The target is the DNA-binding transcriptional regulator YhcF, of the GntR family, from Micrococcales.

Target sequence: MGALGLPSEQIAGQLRARILSGGIAAGERVPPVRQLARDLGVATGTVQKAYKQLESEGLLVSRAGGGTRVSAAITAPPVEVLKAARSLAELASGRGLSLDEALAAVRASWPAD

Starting antibody Fv, with heavy (HC) and light (LC) chains each numbered sequentially: VH: QVQLQESGPGLVKPSETLSLTCTVSGFSLGFRDYHWVRQAPGKGLEWLGVIYGDIFSRYNTPFTSRLTISVDTSKNQFSLKLSSVTAADTAVYYCARISWDDNAHWGQGTLVTVSS VL: EIVLTQSPDFQSVTPKEKVTITCRASQSVEDELHWYQQKPDQSPKLLIKHASESVSGIPSRFSGSGSGTDFTLTINSLEAEDAATYYCQQGEPAPITFGQGTKLEIK

All structures and binding effects described here are computed, not measured.

## Round 1: HC 54 and 57

HC Asp54→Thr replaces a residue that makes a salt bridge and a backbone hydrogen bond with target Arg18, while HC Ser57→Met replaces one that grazes target Ala3. Compared with the starting design, our first incumbent, the variant shows a large predicted loss of affinity.

No reliable binding pose emerges. Neutral threonine cannot keep the salt bridge, which is a likely cause, though methionine may contribute.

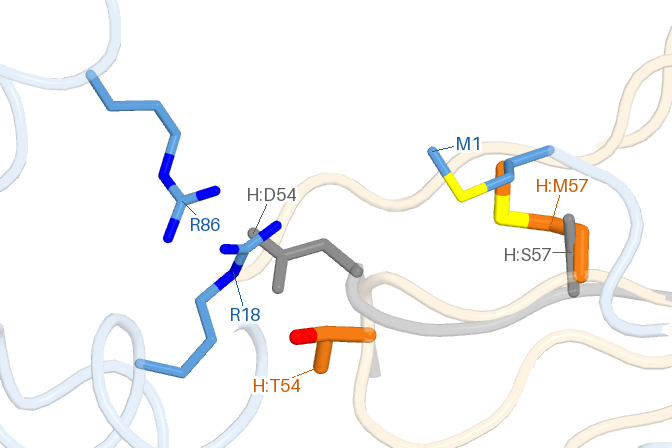
HC Asp54→Thr and Ser57→Met overlaid on the incumbent's pose near target Met1, Arg18 and Arg86, with old side chains gray, new ones orange and target residues blue. Throughout, dashed lines are the polar contacts of just the one model drawn; the description keeps to bonds found in a majority of the models.

## Round 2: HC 32 and 56

HC Arg32→Tyr removes a positive charge near target Arg29. HC Phe56→Arg replaces a ring nestled against target Ile11, Gln14, Leu15 and Leu40. The pair is expected to make the binder far less potent at binding than the incumbent.

The complex cannot be modelled with confidence. Burying a charge in a mostly hydrophobic patch probably costs more than any relief of repulsion repays.

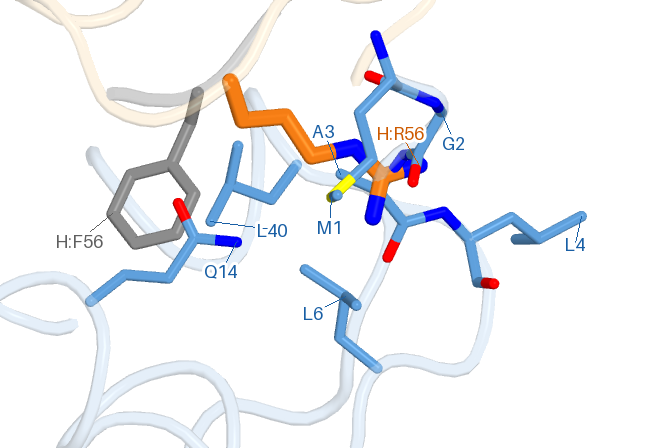
HC Phe56→Arg overlaid on the incumbent's pose, with target Leu6, Gln14 and Leu40.

## Round 3: HC 57 and 58

HC Ser57→Thr alters the light contact with target Ala3, and HC Arg58→Tyr replaces a side chain resting on target Leu40. All told, the variant is predicted to bind much more weakly.

Its placement on the target is uncertain. A rigid ring may fit poorly where flexible arginine lay, but the two substitutions cannot be judged separately.

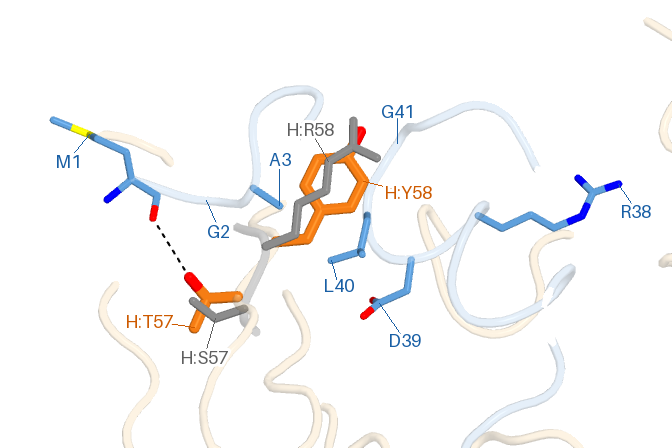
HC Arg58→Tyr and Ser57→Thr, with target Ala3, Asp39 and Leu40.

## Round 4: HC 33 and 100, LC 92

The substitutions are HC Asp33→Glu, HC Trp100→His and LC Glu92→Lys. HC Asp33 hydrogen-bonds to target Gln35 but lies near the like-charged target Asp39. HC Trp100 leans on target Gln35, and LC Glu92 on target Arg38. Against the incumbent, the trio is predicted to give a better binder, and all three carry forward.

HC Glu33 keeps the hydrogen bond without the close approach to target Asp39, so reduced repulsion may explain the gain. Neither of the other new residues makes a steady contact. Elsewhere, HC Ser99 gains a hydrogen bond to target Gln35 and LC Glu32 meets target Arg38, while HC Asp101 loses its salt bridge to target Arg29.

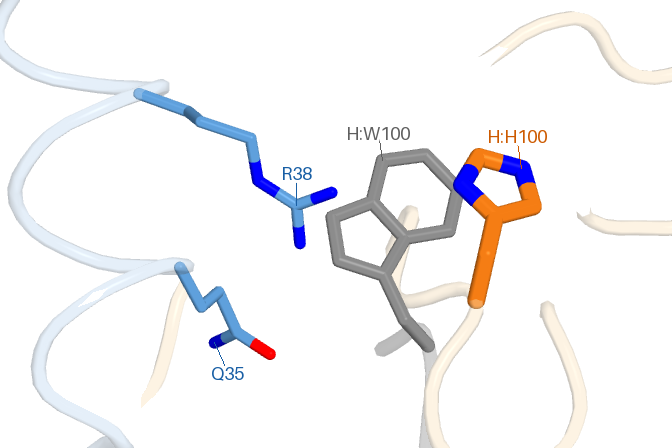
HC Trp100→His, with target Gln35 and Arg38.

## Round 5: HC 57, LC 96

HC Ser57→Tyr changes a residue whose backbone now pairs with that of target Ala3, and LC Ile96→Leu changes one with no stable contact. Compared with the incumbent, the variant shows essentially no change in predicted affinity and is not kept.

HC Tyr57 adds a backbone hydrogen bond to target Met1 and lies against Met1 and Gly2, while LC Leu96 brushes target Asp39. Contacts with a potentially mobile chain end may be worth little, and LC Glu32 loses its packing against target Arg38.

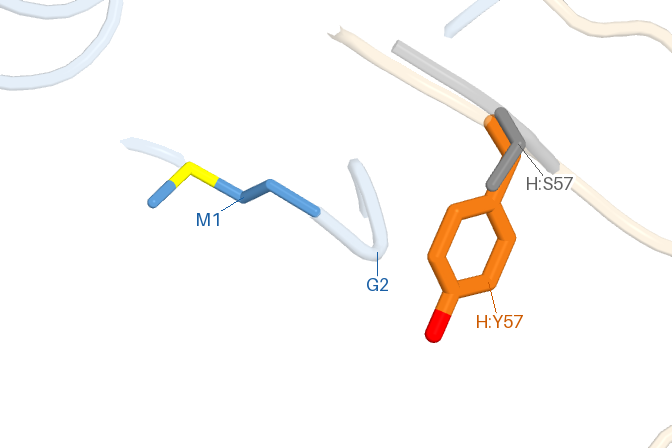
HC Ser57→Tyr, with target Met1 and Gly2.

## Round 6: HC 55, LC 94

HC Ile55→Val shortens a side chain touching target Leu15, Arg18 and Ile24. LC Ala94→Ser alters a residue bonded backbone to backbone with target Arg38. Together they are expected to leave binding far less potent than the incumbent's.

HC Val55 contacts target Gln14 and Arg18, while LC Ser94 only skims target Arg38, Asp39 and Gly41. The lost backbone hydrogen bond is a plausible cause, though valine's share is unresolved.

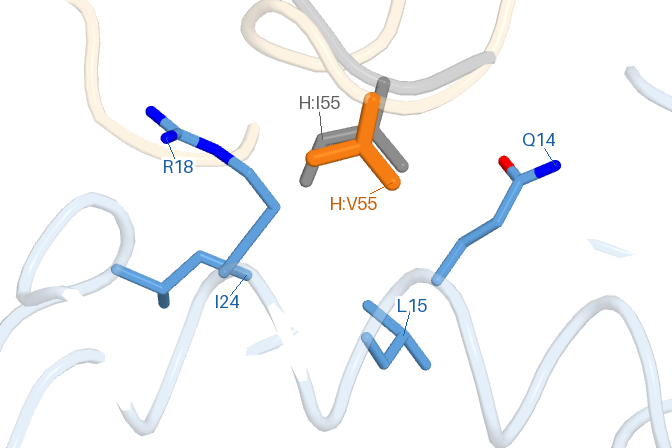
HC Ile55→Val, with target Gln14, Leu15, Arg18 and Ile24.

## Round 7: HC 31, 54 and 55, LC 32

This round combines HC Phe31→Met, Asp54→Thr and Ile55→Tyr with LC Glu32→Asp. HC Phe31 covers target Leu15, Ile24, Val30 and Pro31, a patch partly shared with HC Ile55. HC Asp54 pairs with target Arg18, and LC Glu32 with target Arg34 and Arg38. Overall, the variant is computed to bind much more weakly.

No dependable pose is found. As in round 1, threonine removes the charge facing target Arg18, but any of the four substitutions could contribute.

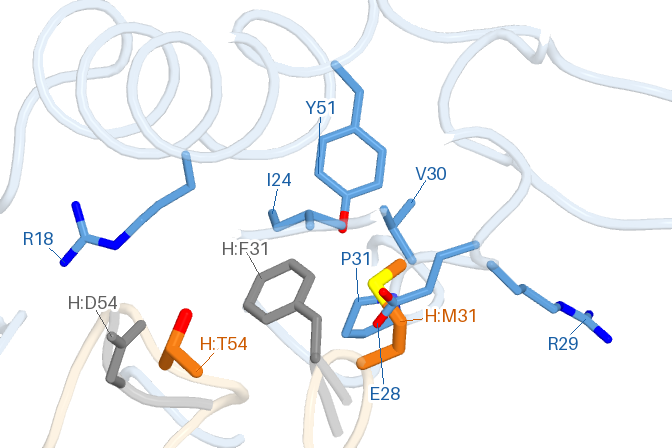
HC Phe31→Met and Asp54→Thr overlaid on the incumbent's pose, with target Arg18, Ile24 and Pro31.

## Round 8: HC 33, 50 and 52

HC Glu33→Asn changes a hydrogen-bond partner of target Gln35, and HC Val50→Met a residue just reaching target Asp39. HC Tyr52→Asp replaces a tyrosine that sits against target Pro31, Leu36 and Asp39 and hydrogen-bonds to Gln35 and Asp39. The prediction is a far poorer binder than the incumbent.

The binding mode is unresolved. Aspartate probably does the most harm, giving up the ring's packing and bringing negative charge toward target Asp39.

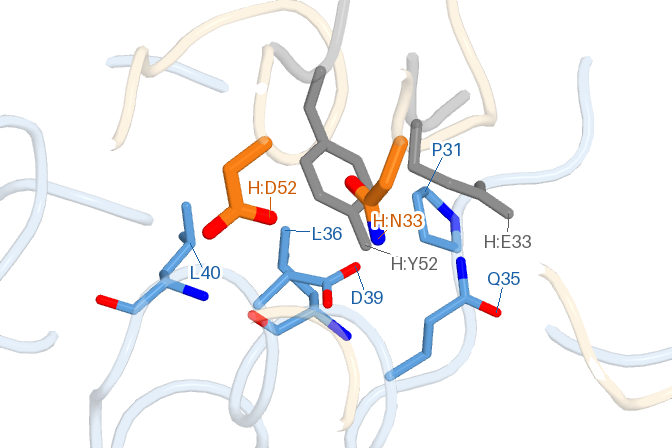
HC Tyr52→Asp and Glu33→Asn overlaid on the incumbent's pose, with target Pro31, Gln35, Leu36 and Asp39.

## Round 9: HC 33 and 101

HC Glu33→Gln and Asp101→Ser neutralize two acids, the first bonded to target Gln35, the second lightly touching target Pro32 and Gln35. Relative to the incumbent, predicted affinity falls steeply.

There is no trustworthy pose. Glutamine can still form hydrogen bonds, so the contacts do not readily explain a loss this large.

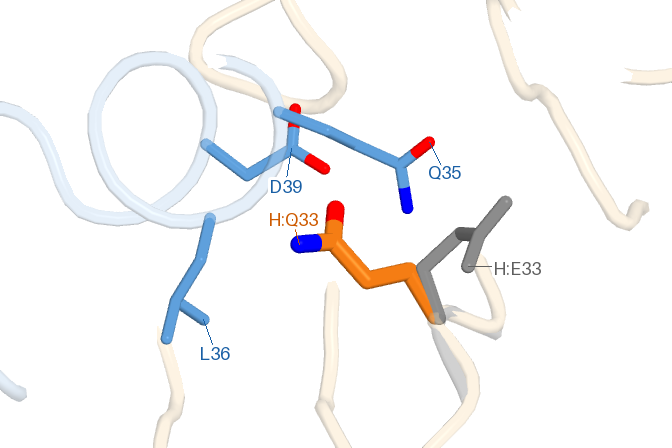
HC Glu33→Gln overlaid on the incumbent's pose, with target Gln35, Leu36 and Asp39.

## Round 10: HC 31 and 50

HC Phe31→Ile trims the side chain covering target Leu15, Ile24, Val30 and Pro31, and HC Val50→Arg enlarges the one beside target Asp39. The pair is modelled as making the binder far less potent at binding.

No convincing complex results. Although arginine could in principle pair with target Asp39, it may be too bulky for the space valine fills. Isoleucine's effect is not isolated here.

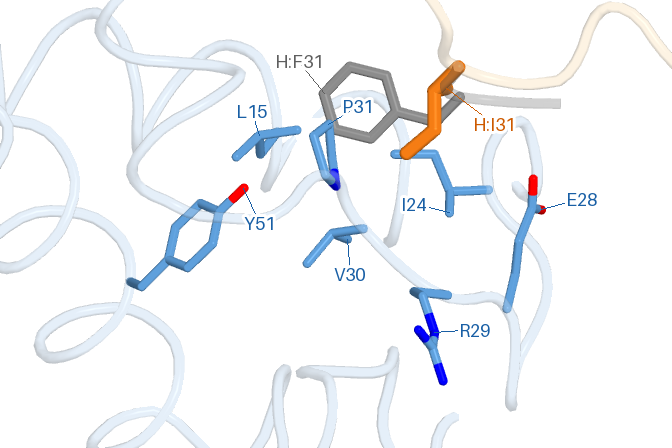
HC Phe31→Ile, with target Leu15, Ile24, Val30 and Pro31.

## Round 11: HC 55, 57 and 58, LC 93

HC Ile55→Val and Ser57→Tyr return, joined by HC Arg58→Asn and LC Pro93→Gln. HC Ile55 touches target Leu15, Arg18 and Ile24, HC Ser57 bonds to target Ala3, and HC Arg58 rests on target Leu40 and bonds to its backbone. LC Pro93 has no lasting contact. All told, the variant is predicted to bind more strongly and becomes the incumbent.

HC Asn58 hydrogen-bonds to the backbone of target Asp39, HC Tyr57 engages target Met1 through Ala3, HC Val55 keeps contact with target Arg18, and LC Gln93 grazes target Arg38. That arginine loses LC Glu32 but gains a backbone hydrogen bond from HC Ile98, and LC Glu30 pairs with target Arg34. The new backbone bonds may drive the gain, though no single substitution can be credited.

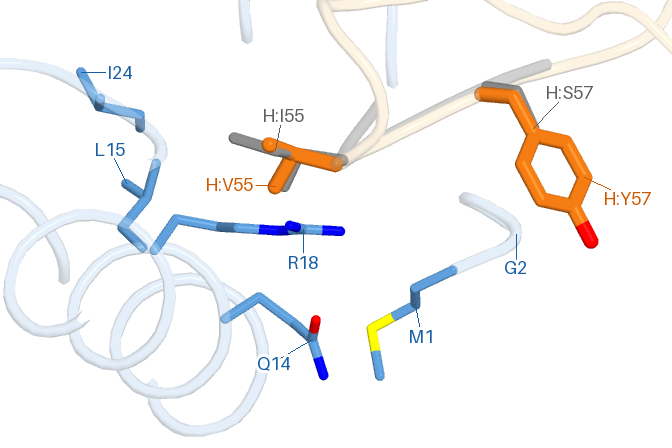
HC Ile55→Val and Ser57→Tyr, with target Met1, Gly2 and Arg18.

## Round 12: HC 31, 58, 99 and 100

The substitutions are HC Phe31→Tyr, Asn58→Phe, Ser99→Gln and His100→Asn. HC Phe31 covers the patch around target Ile24, and HC Asn58 bonds to target Asp39. HC Ser99 skims target Gln35 and Arg38, while HC His100 now lies against target Arg34 and Gln35. Against the incumbent, the set is predicted to leave a much poorer binder.

The pose is indeterminate. A hydroxyl in a hydrophobic patch and a ring replacing a hydrogen-bonding amide are both plausible liabilities.

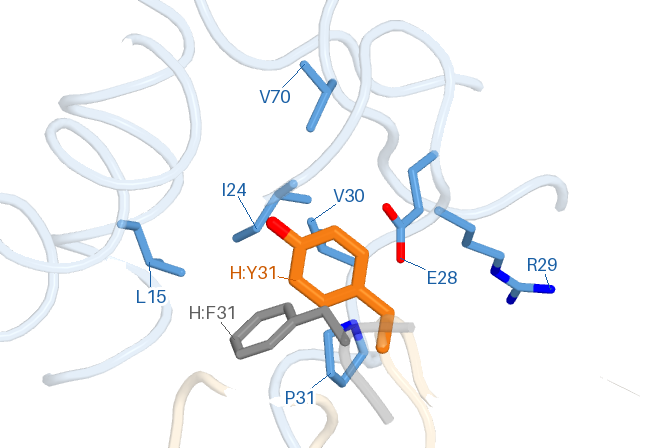
HC Phe31→Tyr overlaid on the incumbent's pose, with target Leu15, Ile24, Val30 and Pro31.

## Round 13: HC 31, LC 96

HC Phe31→Ile again replaces the ring on target Leu15, Ile24, Val30 and Pro31. LC Ile96→Leu reshapes a side chain just reaching target Arg38 and Asp39. Compared with the incumbent, the variant shows a predicted gain in affinity, and both substitutions carry forward.

HC Ile31 keeps only target Ile24 and Pro31. LC Leu96 settles against target Arg38 and HC Tyr52 against target Gln35, although LC Glu30 loses its salt bridge. Closer packing along this target helix may outweigh the lost contacts. The result also points to HC Arg50 as the likelier problem in round 10.

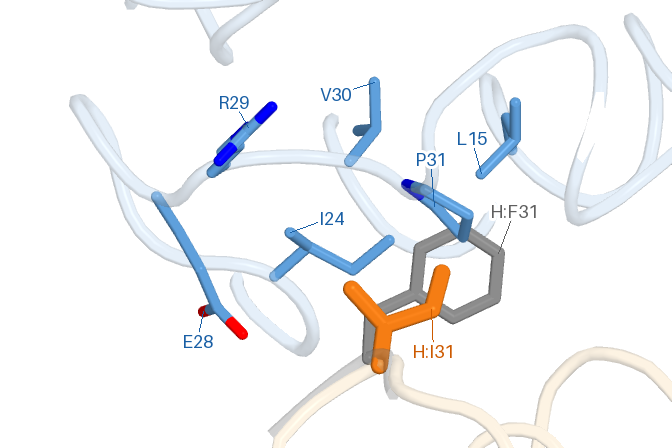
HC Phe31→Ile, with target Leu15, Ile24 and Glu28 through Pro31.

## Round 14: HC 32, 50 and 52

HC Arg32→Leu changes a residue skimming target Arg29, Pro31 and Pro32, and HC Val50→Ile one now packed against target Asp39. HC Tyr52→His shrinks the ring contacting target Pro31, Gln35, Leu36 and Asp39. Binding is expected to be far less potent than the incumbent's.

HC Leu32 makes no steady contact, and HC Ile50 still meets target Asp39. HC His52 keeps the other partners but loses target Gln35, probably because it lacks the reach of tyrosine's hydroxyl. This may explain the drop, along with the loss of HC Asp54's backbone bond to target Arg18.

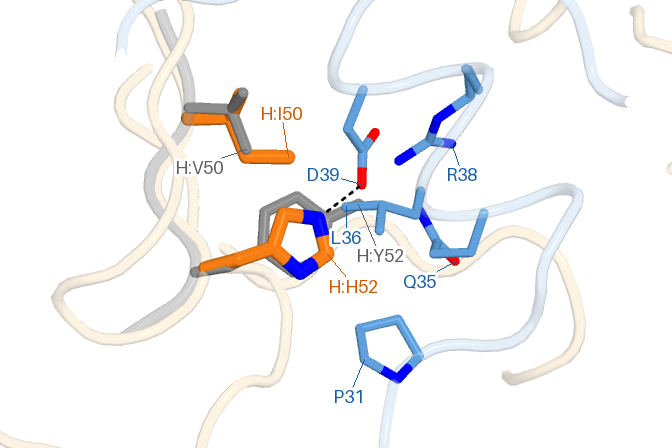
HC Tyr52→His and Val50→Ile, with target Pro31, Gln35, Leu36 and Asp39.

## Round 15: HC 31 and 56, LC 96

HC Ile31→Asn, HC Phe56→Ile and LC Leu96→His alter three packing residues. The first touches target Ile24 and Pro31, the second target Ile11, Gln14, Leu15, Leu36 and Leu40, and the third target Arg38. Altogether, the variant is computed to bind much more weakly.

It cannot be placed reliably. Making two side chains polar and shrinking another probably strips away too much hydrophobic contact.

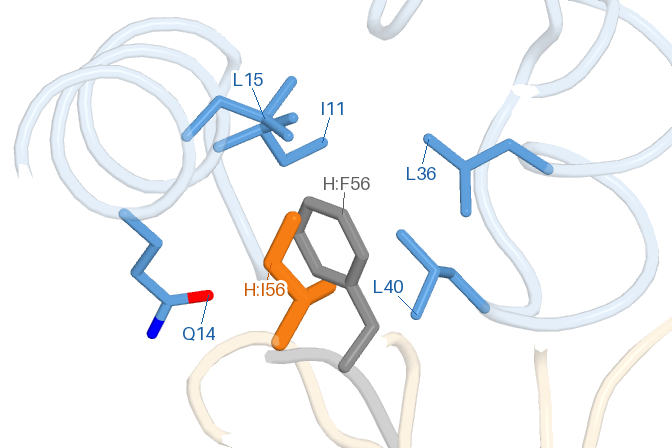
HC Phe56→Ile, with target Ile11, Gln14, Leu15, Leu36 and Leu40.

## Round 16: HC 99 and 100, LC 93

HC Ser99→Asp accompanies two reversions, HC His100→Trp and LC Gln93→Pro. HC His100 packs against and hydrogen-bonds to target Arg34 and Gln35. The other two graze target Arg38, with HC Ser99 also near target Gln35. The predicted result is a far poorer binder, so the incumbent stands.

HC Trp100 lies against target Arg29 and Pro32 instead, HC Asp99 makes a backbone bond to target Gln35, and LC Pro93 still grazes target Arg38. HC Glu33 and Tyr52 both lose contacts with target Gln35, and the glutamate approaches target Asp39. A loosened hold on the helix, plus charge repulsion, is the likely cost.

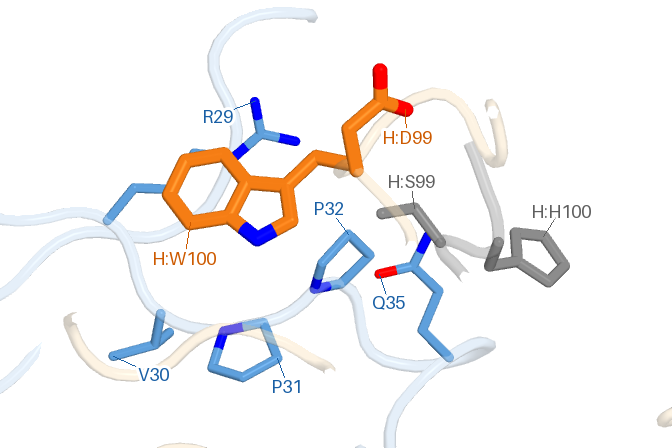
HC His100→Trp and Ser99→Asp, with the incumbent overlaid on the new pose near target Arg29, Pro32 and Gln35.

## What the predictions favor

The best design comes from round 13 and is predicted to bind far better than the start. It carries HC Phe31→Ile, Asp33→Glu, Ile55→Val, Ser57→Tyr, Arg58→Asn and Trp100→His, with LC Glu92→Lys, Pro93→Gln and Ile96→Leu.

Final sequence: VH: QVQLQESGPGLVKPSETLSLTCTVSGFSLGIREYHWVRQAPGKGLEWLGVIYGDVFYNYNTPFTSRLTISVDTSKNQFSLKLSSVTAADTAVYYCARISHDDNAHWGQGTLVTVSS VL: EIVLTQSPDFQSVTPKEKVTITCRASQSVEDELHWYQQKPDQSPKLLIKHASESVSGIPSRFSGSGSGTDFTLTINSLEAEDAATYYCQQGKQAPLTFGQGTKLEIK

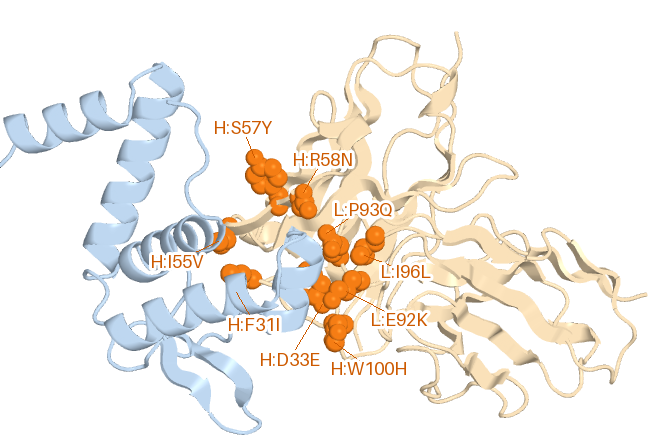
The final complex, with the target pale blue, the binder pale orange and side chains that differ from the start as orange spheres.

Every round changes several residues, so preferences at single positions are inferences. The predictions favor a core in the second heavy-chain binding loop: tyrosine at HC 52 to reach target Gln35 and Asp39, aspartate at HC 54 to pair with target Arg18, and phenylalanine at HC 56 to fill the patch around target Leu15 and Leu40.

Around that core, they favor aliphatic side chains at HC 31, HC 50, HC 55 and LC 96. Along the target helix from Arg34 to Asp39, they favor HC Glu33, Asn58 and His100, an acid at LC 32, and alanine at LC 94 with its backbone bond intact.

They disfavor charged or polar groups in the hydrophobic patches, long side chains at HC 50, aromatic rings at HC 58, removal of the acids at HC 33 and 54, and negative charge crowded against target Asp39.